Student: The target is the bacterial ribonuclease P protein component.

Target sequence: MLPKENRLQSRDFKIVYKQGKKYRGKYGMLIVTRNNTEQESRIGFVVSKKIGNAVMRHRMTRILREICRDIFKNREKEKGFKCIYVAFEYCNSSLVLRDELSKHFKNAFRDFKKS

Starting nanobody, numbered sequentially: EVQLVESGGGVVQPGGSLRLSCAASGFTIDFPGMHWVRQAPGKGPEWVSSIFMYIELTLYADSVKGRFTISRDNSKNTLYLQMNSLRPEDTALYYCARTFPISGNVRVVDDDDQYSSQGTLVTVSS

Predicted starting complex, target first:
Amino acid sequence: MLPKENRLQSRDFKIVYKQGKKYRGKYGMLIVTRNNTEQESRIGFVVSKKIGNAVMRHRMTRILREICRDIFKNREKEKGFKCIYVAFEYCNSSLVLRDELSKHFKNAFRDFKKS
Amino acid sequence: EVQLVESGGGVVQPGGSLRLSCAASGFTIDFPGMHWVRQAPGKGPEWVSSIFMYIELTLYADSVKGRFTISRDNSKNTLYLQMNSLRPEDTALYYCARTFPISGNVRVVDDDDQYSSQGTLVTVSS
């Protein structure tokens, strides 16, 4: 379960969508912004019907939430990030999804530190 | 009031083309995501295609990939579906729809409150 403080709020979703830097992979796209005045990093999810039926979508989403919870916990130095993950290809492997998301977050953390 | 009005359906021979339109009013199609869904006679709804503005993402069902193209014209607040190489199995009532993502929770792209009540009928037959 993703902690409440790591859940992207509805009012921020359009801003992240419009202004975020995009990191596209095989299974989805991570969209990232940063507000340095925020203490928490947050993420929201869009899980498209392209993935499959409801069982498949729920299974993938559970895996994604667990991965993002671990990433935010293990990277407390990287605060103020607001993210959306748009899932558009099915994957039921935590290892495979974690590798993709970790690469996306690594690149995003580096890109927003260059200022 | 939010409205979605589909048009452009009709009868066409296999291999033919049609362009569907979905005119929106009461909101701007630039956000959230928009999609096309179809329902063939005697079948349940089938997701066809989605477009997510600002993130330059378009998605297609495997059954239509390479033949259909989703697009939009923000100046006309209109969503389009260009359908080429039409097949008899594409015969259906076509609807456009709007969805919103939910913070921290699962949101299915075609799970929203903003469906058109009419749709536009596409019939592909010899």

All structures and binding outcomes here are computed predictions rather than measurements.

What does D110Y do?

Tutor: It underperforms in silico. Asp110, in the binder's CDR3 loop, only grazes the target's Lys49, and with tyrosine the binder has no reliable placement. Losing a negative charge near that lysine may matter, though so faint a contact explains little.

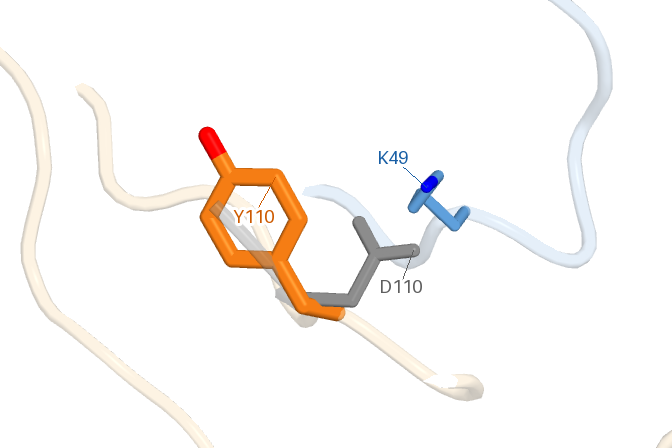
D110Y beside target Lys49, with the old side chain gray, the new one orange and target residues blue. Dashes in these pictures mark polar contacts in a single prediction; some don't hold up in repeat predictions, and the text doesn't count them.

Student: What about F31N/I55L?

Tutor: Predicted affinity falls sharply. In the parent, still the starting design, Phe31 of CDR1 rests against target Phe13, Lys14 and Tyr17, while Ile55 of CDR2 meets target Tyr17, Lys22, Met29 and Ile31. The variant has no dependable pose. Both mutations could disturb packing around Tyr17, and their effects cannot be separated.

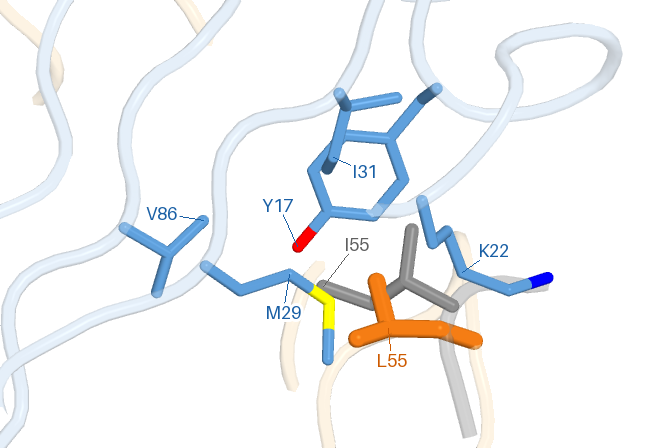
I55L laid onto the parent's pose, with target Tyr17, Lys22, Met29, Ile31 and Val86.

Student: And I102K?

Tutor: This design outperforms the parent in silico and replaces it. Neither side chain keeps a steady hold on the target, so contacts don't explain the gain.

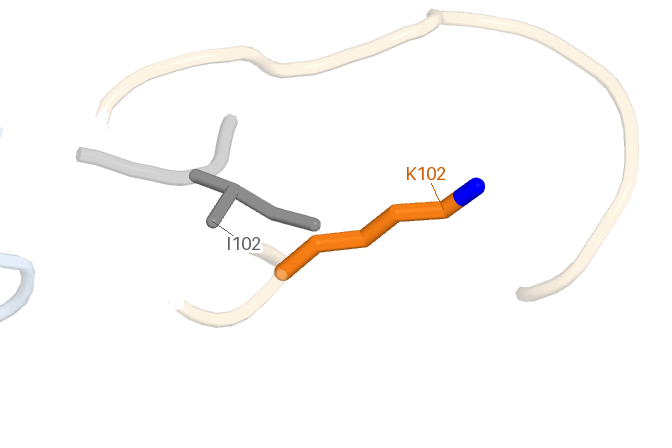
I102K, with no target residue near enough to draw.

Student: How does M53P/N105D fare?

Tutor: Predicted affinity rises, and both mutations carry forward. Binder Asn105 lay against target Arg7 and made a backbone hydrogen bond with Phe45; Asp105 instead forms a salt bridge with target Arg65. Binder position 53 has no steady contact either way. Elsewhere, binder Pro101 gains contacts with target Ser10 and Phe13, while binder Ile55 and Arg107 lose target Val86 and Phe13, respectively. The charge pairing plausibly helps, but proline may also shape CDR2.

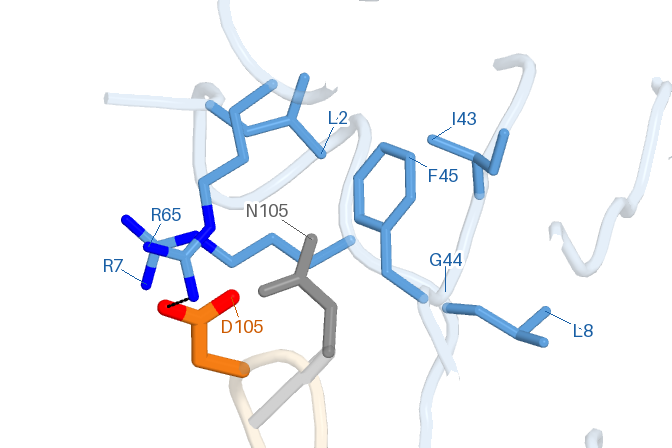
N105D among target residues including Leu2, Arg7, Phe45 and Arg65.

Student: What happens with I55P/D110Y?

Tutor: The pair is predicted to be very harmful, and no trustworthy complex emerges. Proline could bend the loop and spoil binder Ile55's fit against target Tyr17, Lys22, Met29 and Ile31. However, D110Y was already unfavorable alone, so the blame may be shared.

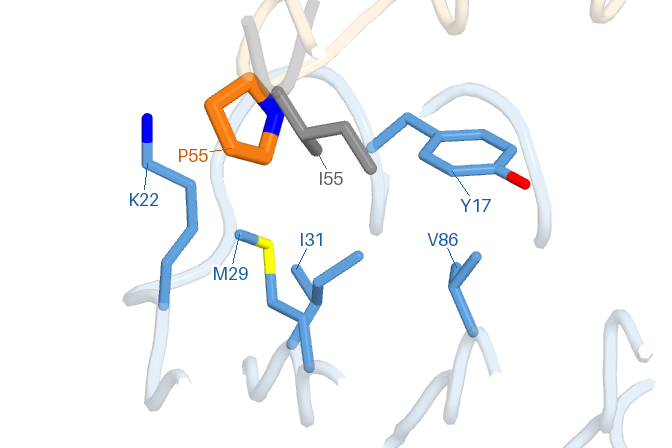
I55P laid onto the parent's pose, with target Tyr17, Lys22, Met29, Ile31 and Val86.

Student: And Y54H/K102T?

Tutor: It underperforms badly in silico. Binder Tyr54 lies across target Lys14, Tyr17 and Lys18, whereas the smaller histidine misses Lys14. Binder Thr102 gains a backbone hydrogen bond to target Ser10 as neighboring Pro101 loses its own. Reduced coverage of the target helix is one possible cause.

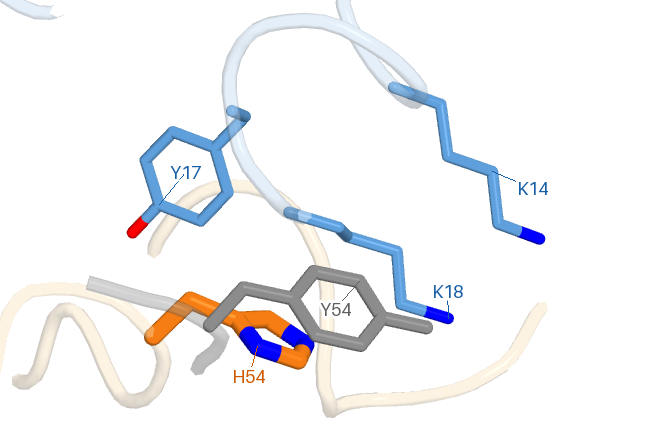
Y54H with target Lys14, Tyr17 and Lys18.

Student: What does F31E/Y54W give?

Tutor: A steep fall in predicted affinity. Binder Phe31 and Tyr54 together cover target Phe13, Lys14, Tyr17 and Lys18, and the variant cannot be placed with confidence. Glutamate removes an aromatic face and tryptophan adds bulk; either might disrupt that fit.

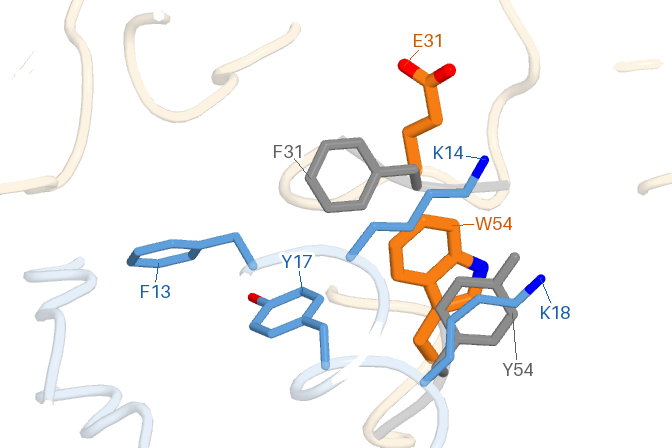
F31E/Y54W with target Phe13, Lys14, Tyr17 and Lys18.

Student: How about F31H alone?

Tutor: It is predicted to be strongly harmful. Histidine keeps contact with target Lys14 but loses Phe13 and Tyr17. This isolates binder position 31 and suggests that a smaller, more polar ring poorly suits those aromatic neighbors.

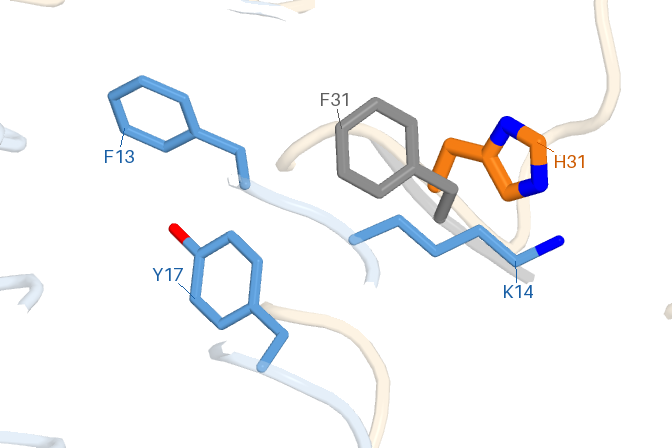
F31H with target Phe13, Lys14 and Tyr17.

Student: And L59H/P101R?

Tutor: Predicted affinity drops a long way, with no convincing pose. In the parent, Leu59 touches target Lys50 and Phe88, while Pro101 sits against target Phe13 and makes a backbone hydrogen bond to Ser10. Both mutations put polar groups where nonpolar ones fitted, and arginine adds positive charge near a basic target. Either could contribute.

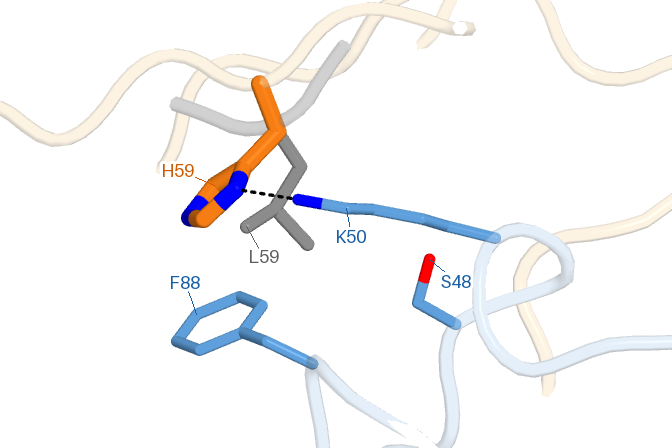
L59H with target Ser48, Lys50 and Phe88.

Student: What comes of D30W/Y54D?

Tutor: The design greatly underperforms in silico. Binder Asp30 had a salt bridge with target Lys14, and tryptophan finds no lasting contact. Binder Asp54 keeps target Tyr17 and Lys18 but also lets go of Lys14. A looser grip on this helix may be responsible, although contacts shift elsewhere too, including binder Pro101 losing target Ser10 and Phe13.

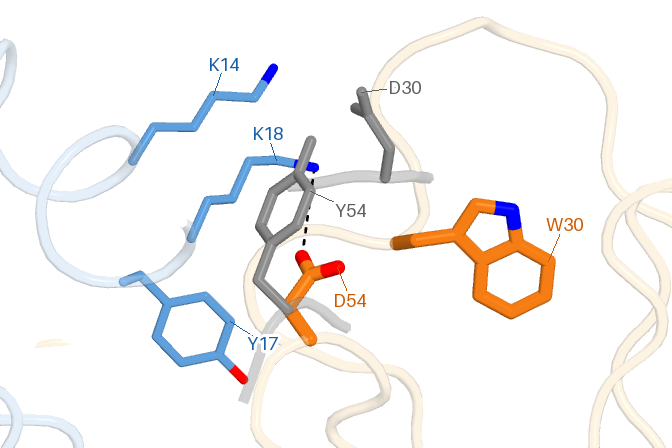
D30W/Y54D with target Lys14, Tyr17 and Lys18.

Student: What about S103D/R107L?

Tutor: The pair is predicted to be helpful, and this design becomes the parent. Binder Arg107 made a backbone hydrogen bond with target Phe45. Leu107 pairs its backbone with both Phe45 and Val47 and lays its side chain against Val46, so leucine appears to suit this nonpolar strand. Binder Asp103, like the serine, only brushes target Ser10. Binder Phe52 and Pro53 also gain contacts with target Val86 and Tyr17, respectively. Both mutations make the binder more negative, which may help, and neither can take sole credit.

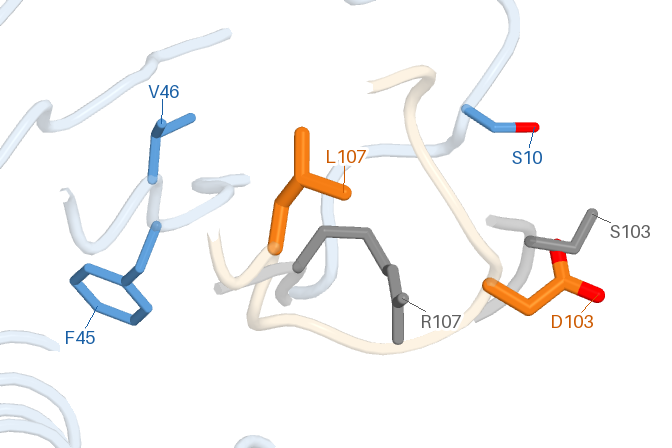
S103D/R107L with target Ser10, Phe45 and Val46.

Student: How does F31Y/V106F compare?

Tutor: Predicted affinity falls. Binder Tyr31 keeps phenylalanine's partners, while position 106 moves from target Thr61 to Arg65. Next door, binder Asp105 gains a salt bridge with target Arg7 but loses its Leu2 packing and the Phe45 backbone bond it has in the parent. Binder Asp30 also loses target Lys14. The larger residue at 106 may displace CDR3, but the added hydroxyl at 31 could matter too.

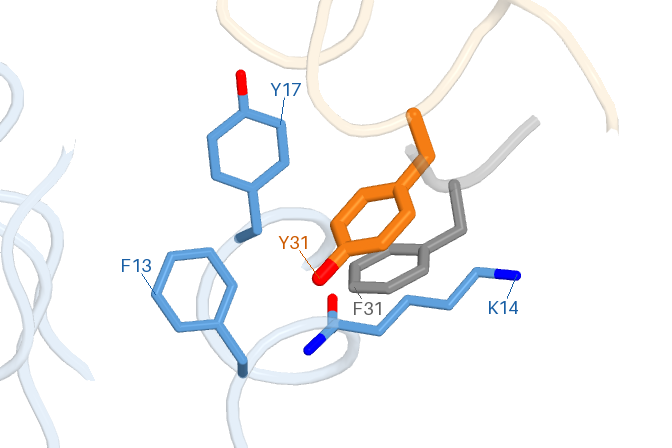
F31Y with target Phe13, Lys14 and Tyr17.

Student: And F31D?

Tutor: It underperforms by a wide margin in silico. Aspartate forms a salt bridge with target Lys14 but gives up the ring's packing, including that against Phe13 and Tyr17. The charge pair apparently cannot replace the buried nonpolar surface.

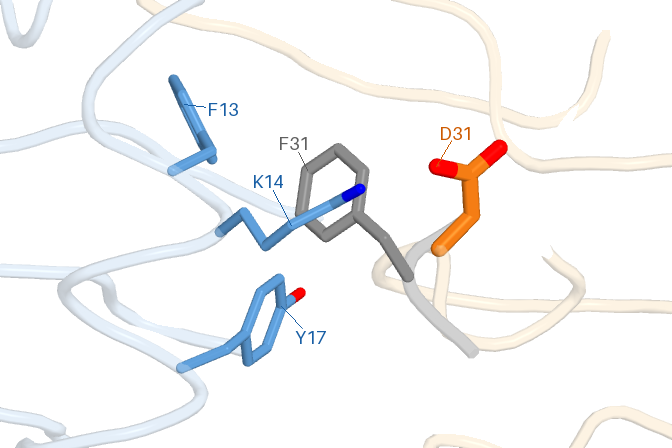
F31D with target Phe13, Lys14 and Tyr17.

Student: What does F31D/V109P do?

Tutor: Predicted affinity plunges, and the binder's placement is uncertain. Binder Val109 had rested against target Lys49, and proline might distort that stretch. F31D alone is already very costly, so proline's own effect is unknown.

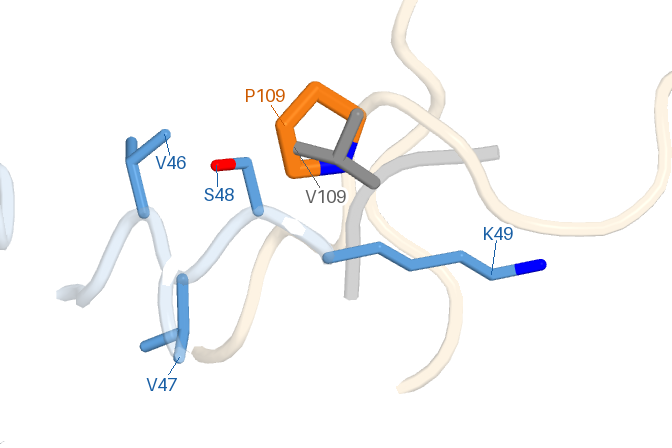
V109P with target Val46, Val47, Ser48 and Lys49.

Student: And F31D/V108D?

Tutor: This is predicted to be severely harmful. Binder Val108 only skimmed target Val47 and Arg57, whereas Asp108 forms a salt bridge with Arg57. Binder Asp31 again pairs with target Lys14. Yet the ring's packing is gone, binder Phe52 and Leu57 lose target Val86, and binder Pro32 replaces Pro53 against target Tyr17. Even an additional salt bridge seems unable to compensate.

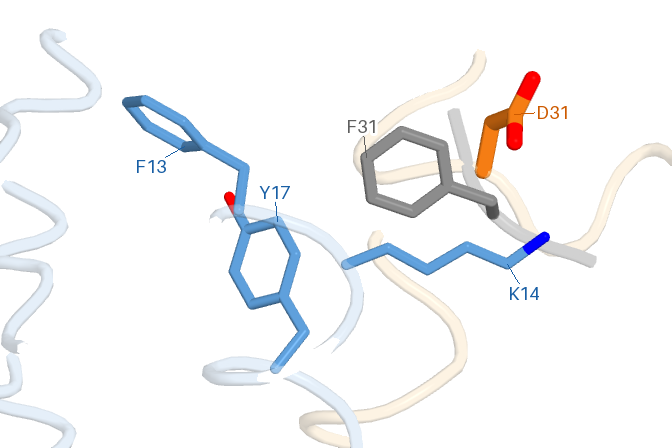
F31D in the F31D/V108D design, with target Phe13, Lys14 and Tyr17.

Student: What happens with P101I?

Tutor: It heavily underperforms in silico. Binder Pro101 nestles against target Ser10 and Phe13, while isoleucine scarcely reaches Ser10. Binder Asp30, Phe52 and Pro53 also lose target Lys14, Val86 and Tyr17, respectively, and binder Lys65 comes near the like-charged target Lys50. Such scattered changes suggest that proline's rigid ring helps seat the whole binder.

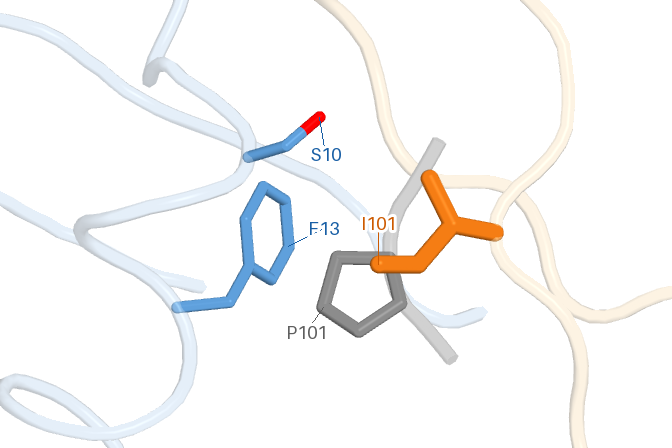
P101I with target Ser10 and Phe13.

Student: Which design is best overall?

Tutor: The one carrying M53P/I102K/S103D/N105D/R107L. It far outperforms the start in silico, and its interface is modeled with confidence.

Its sequence: EVQLVESGGGVVQPGGSLRLSCAASGFTIDFPGMHWVRQAPGKGPEWVSSIFPYIELTLYADSVKGRFTISRDNSKNTLYLQMNSLRPEDTALYYCARTFPKDGDVLVVDDDDQYSSQGTLVTVSS

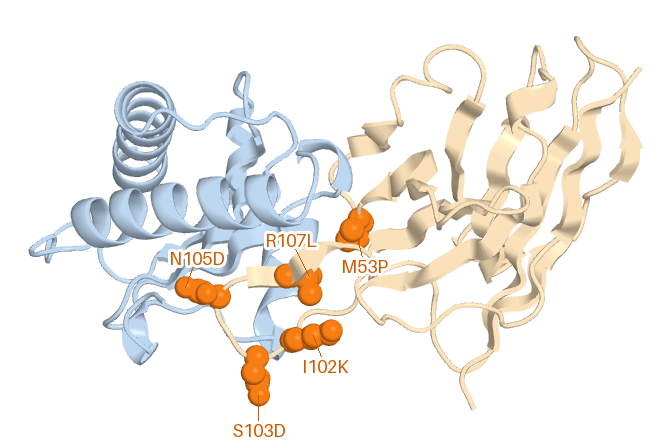
The final complex, with the target pale blue, the binder pale orange and side chains that differ from the start as orange spheres.

Student: So what does this target want from a binder?

Tutor: The predictions favor aromatic cover for the target helix bearing Phe13, Lys14, Tyr17 and Lys18. Binder Phe31 has the clearest support, along with Pro101 beside the same helix. Tyr54 and the Asp30 salt bridge also look useful, though they change only in paired mutations. Nonpolar binder residues Phe52, Ile55, Leu57 and Leu59 cover the surface around target Ile31, Val46, Val86 and Phe88.

In CDR3, the favored design pairs its backbone with target Phe45 and Val47, places binder Leu107 against target Val46, and offers an acidic Asp105 to target Arg65.

The predictions argue against histidine or aspartate at binder position 31, isoleucine at 101 and tyrosine at 110. Although this target is rich in positive charge, they favor acidic residues only where the aromatic and nonpolar packing is preserved.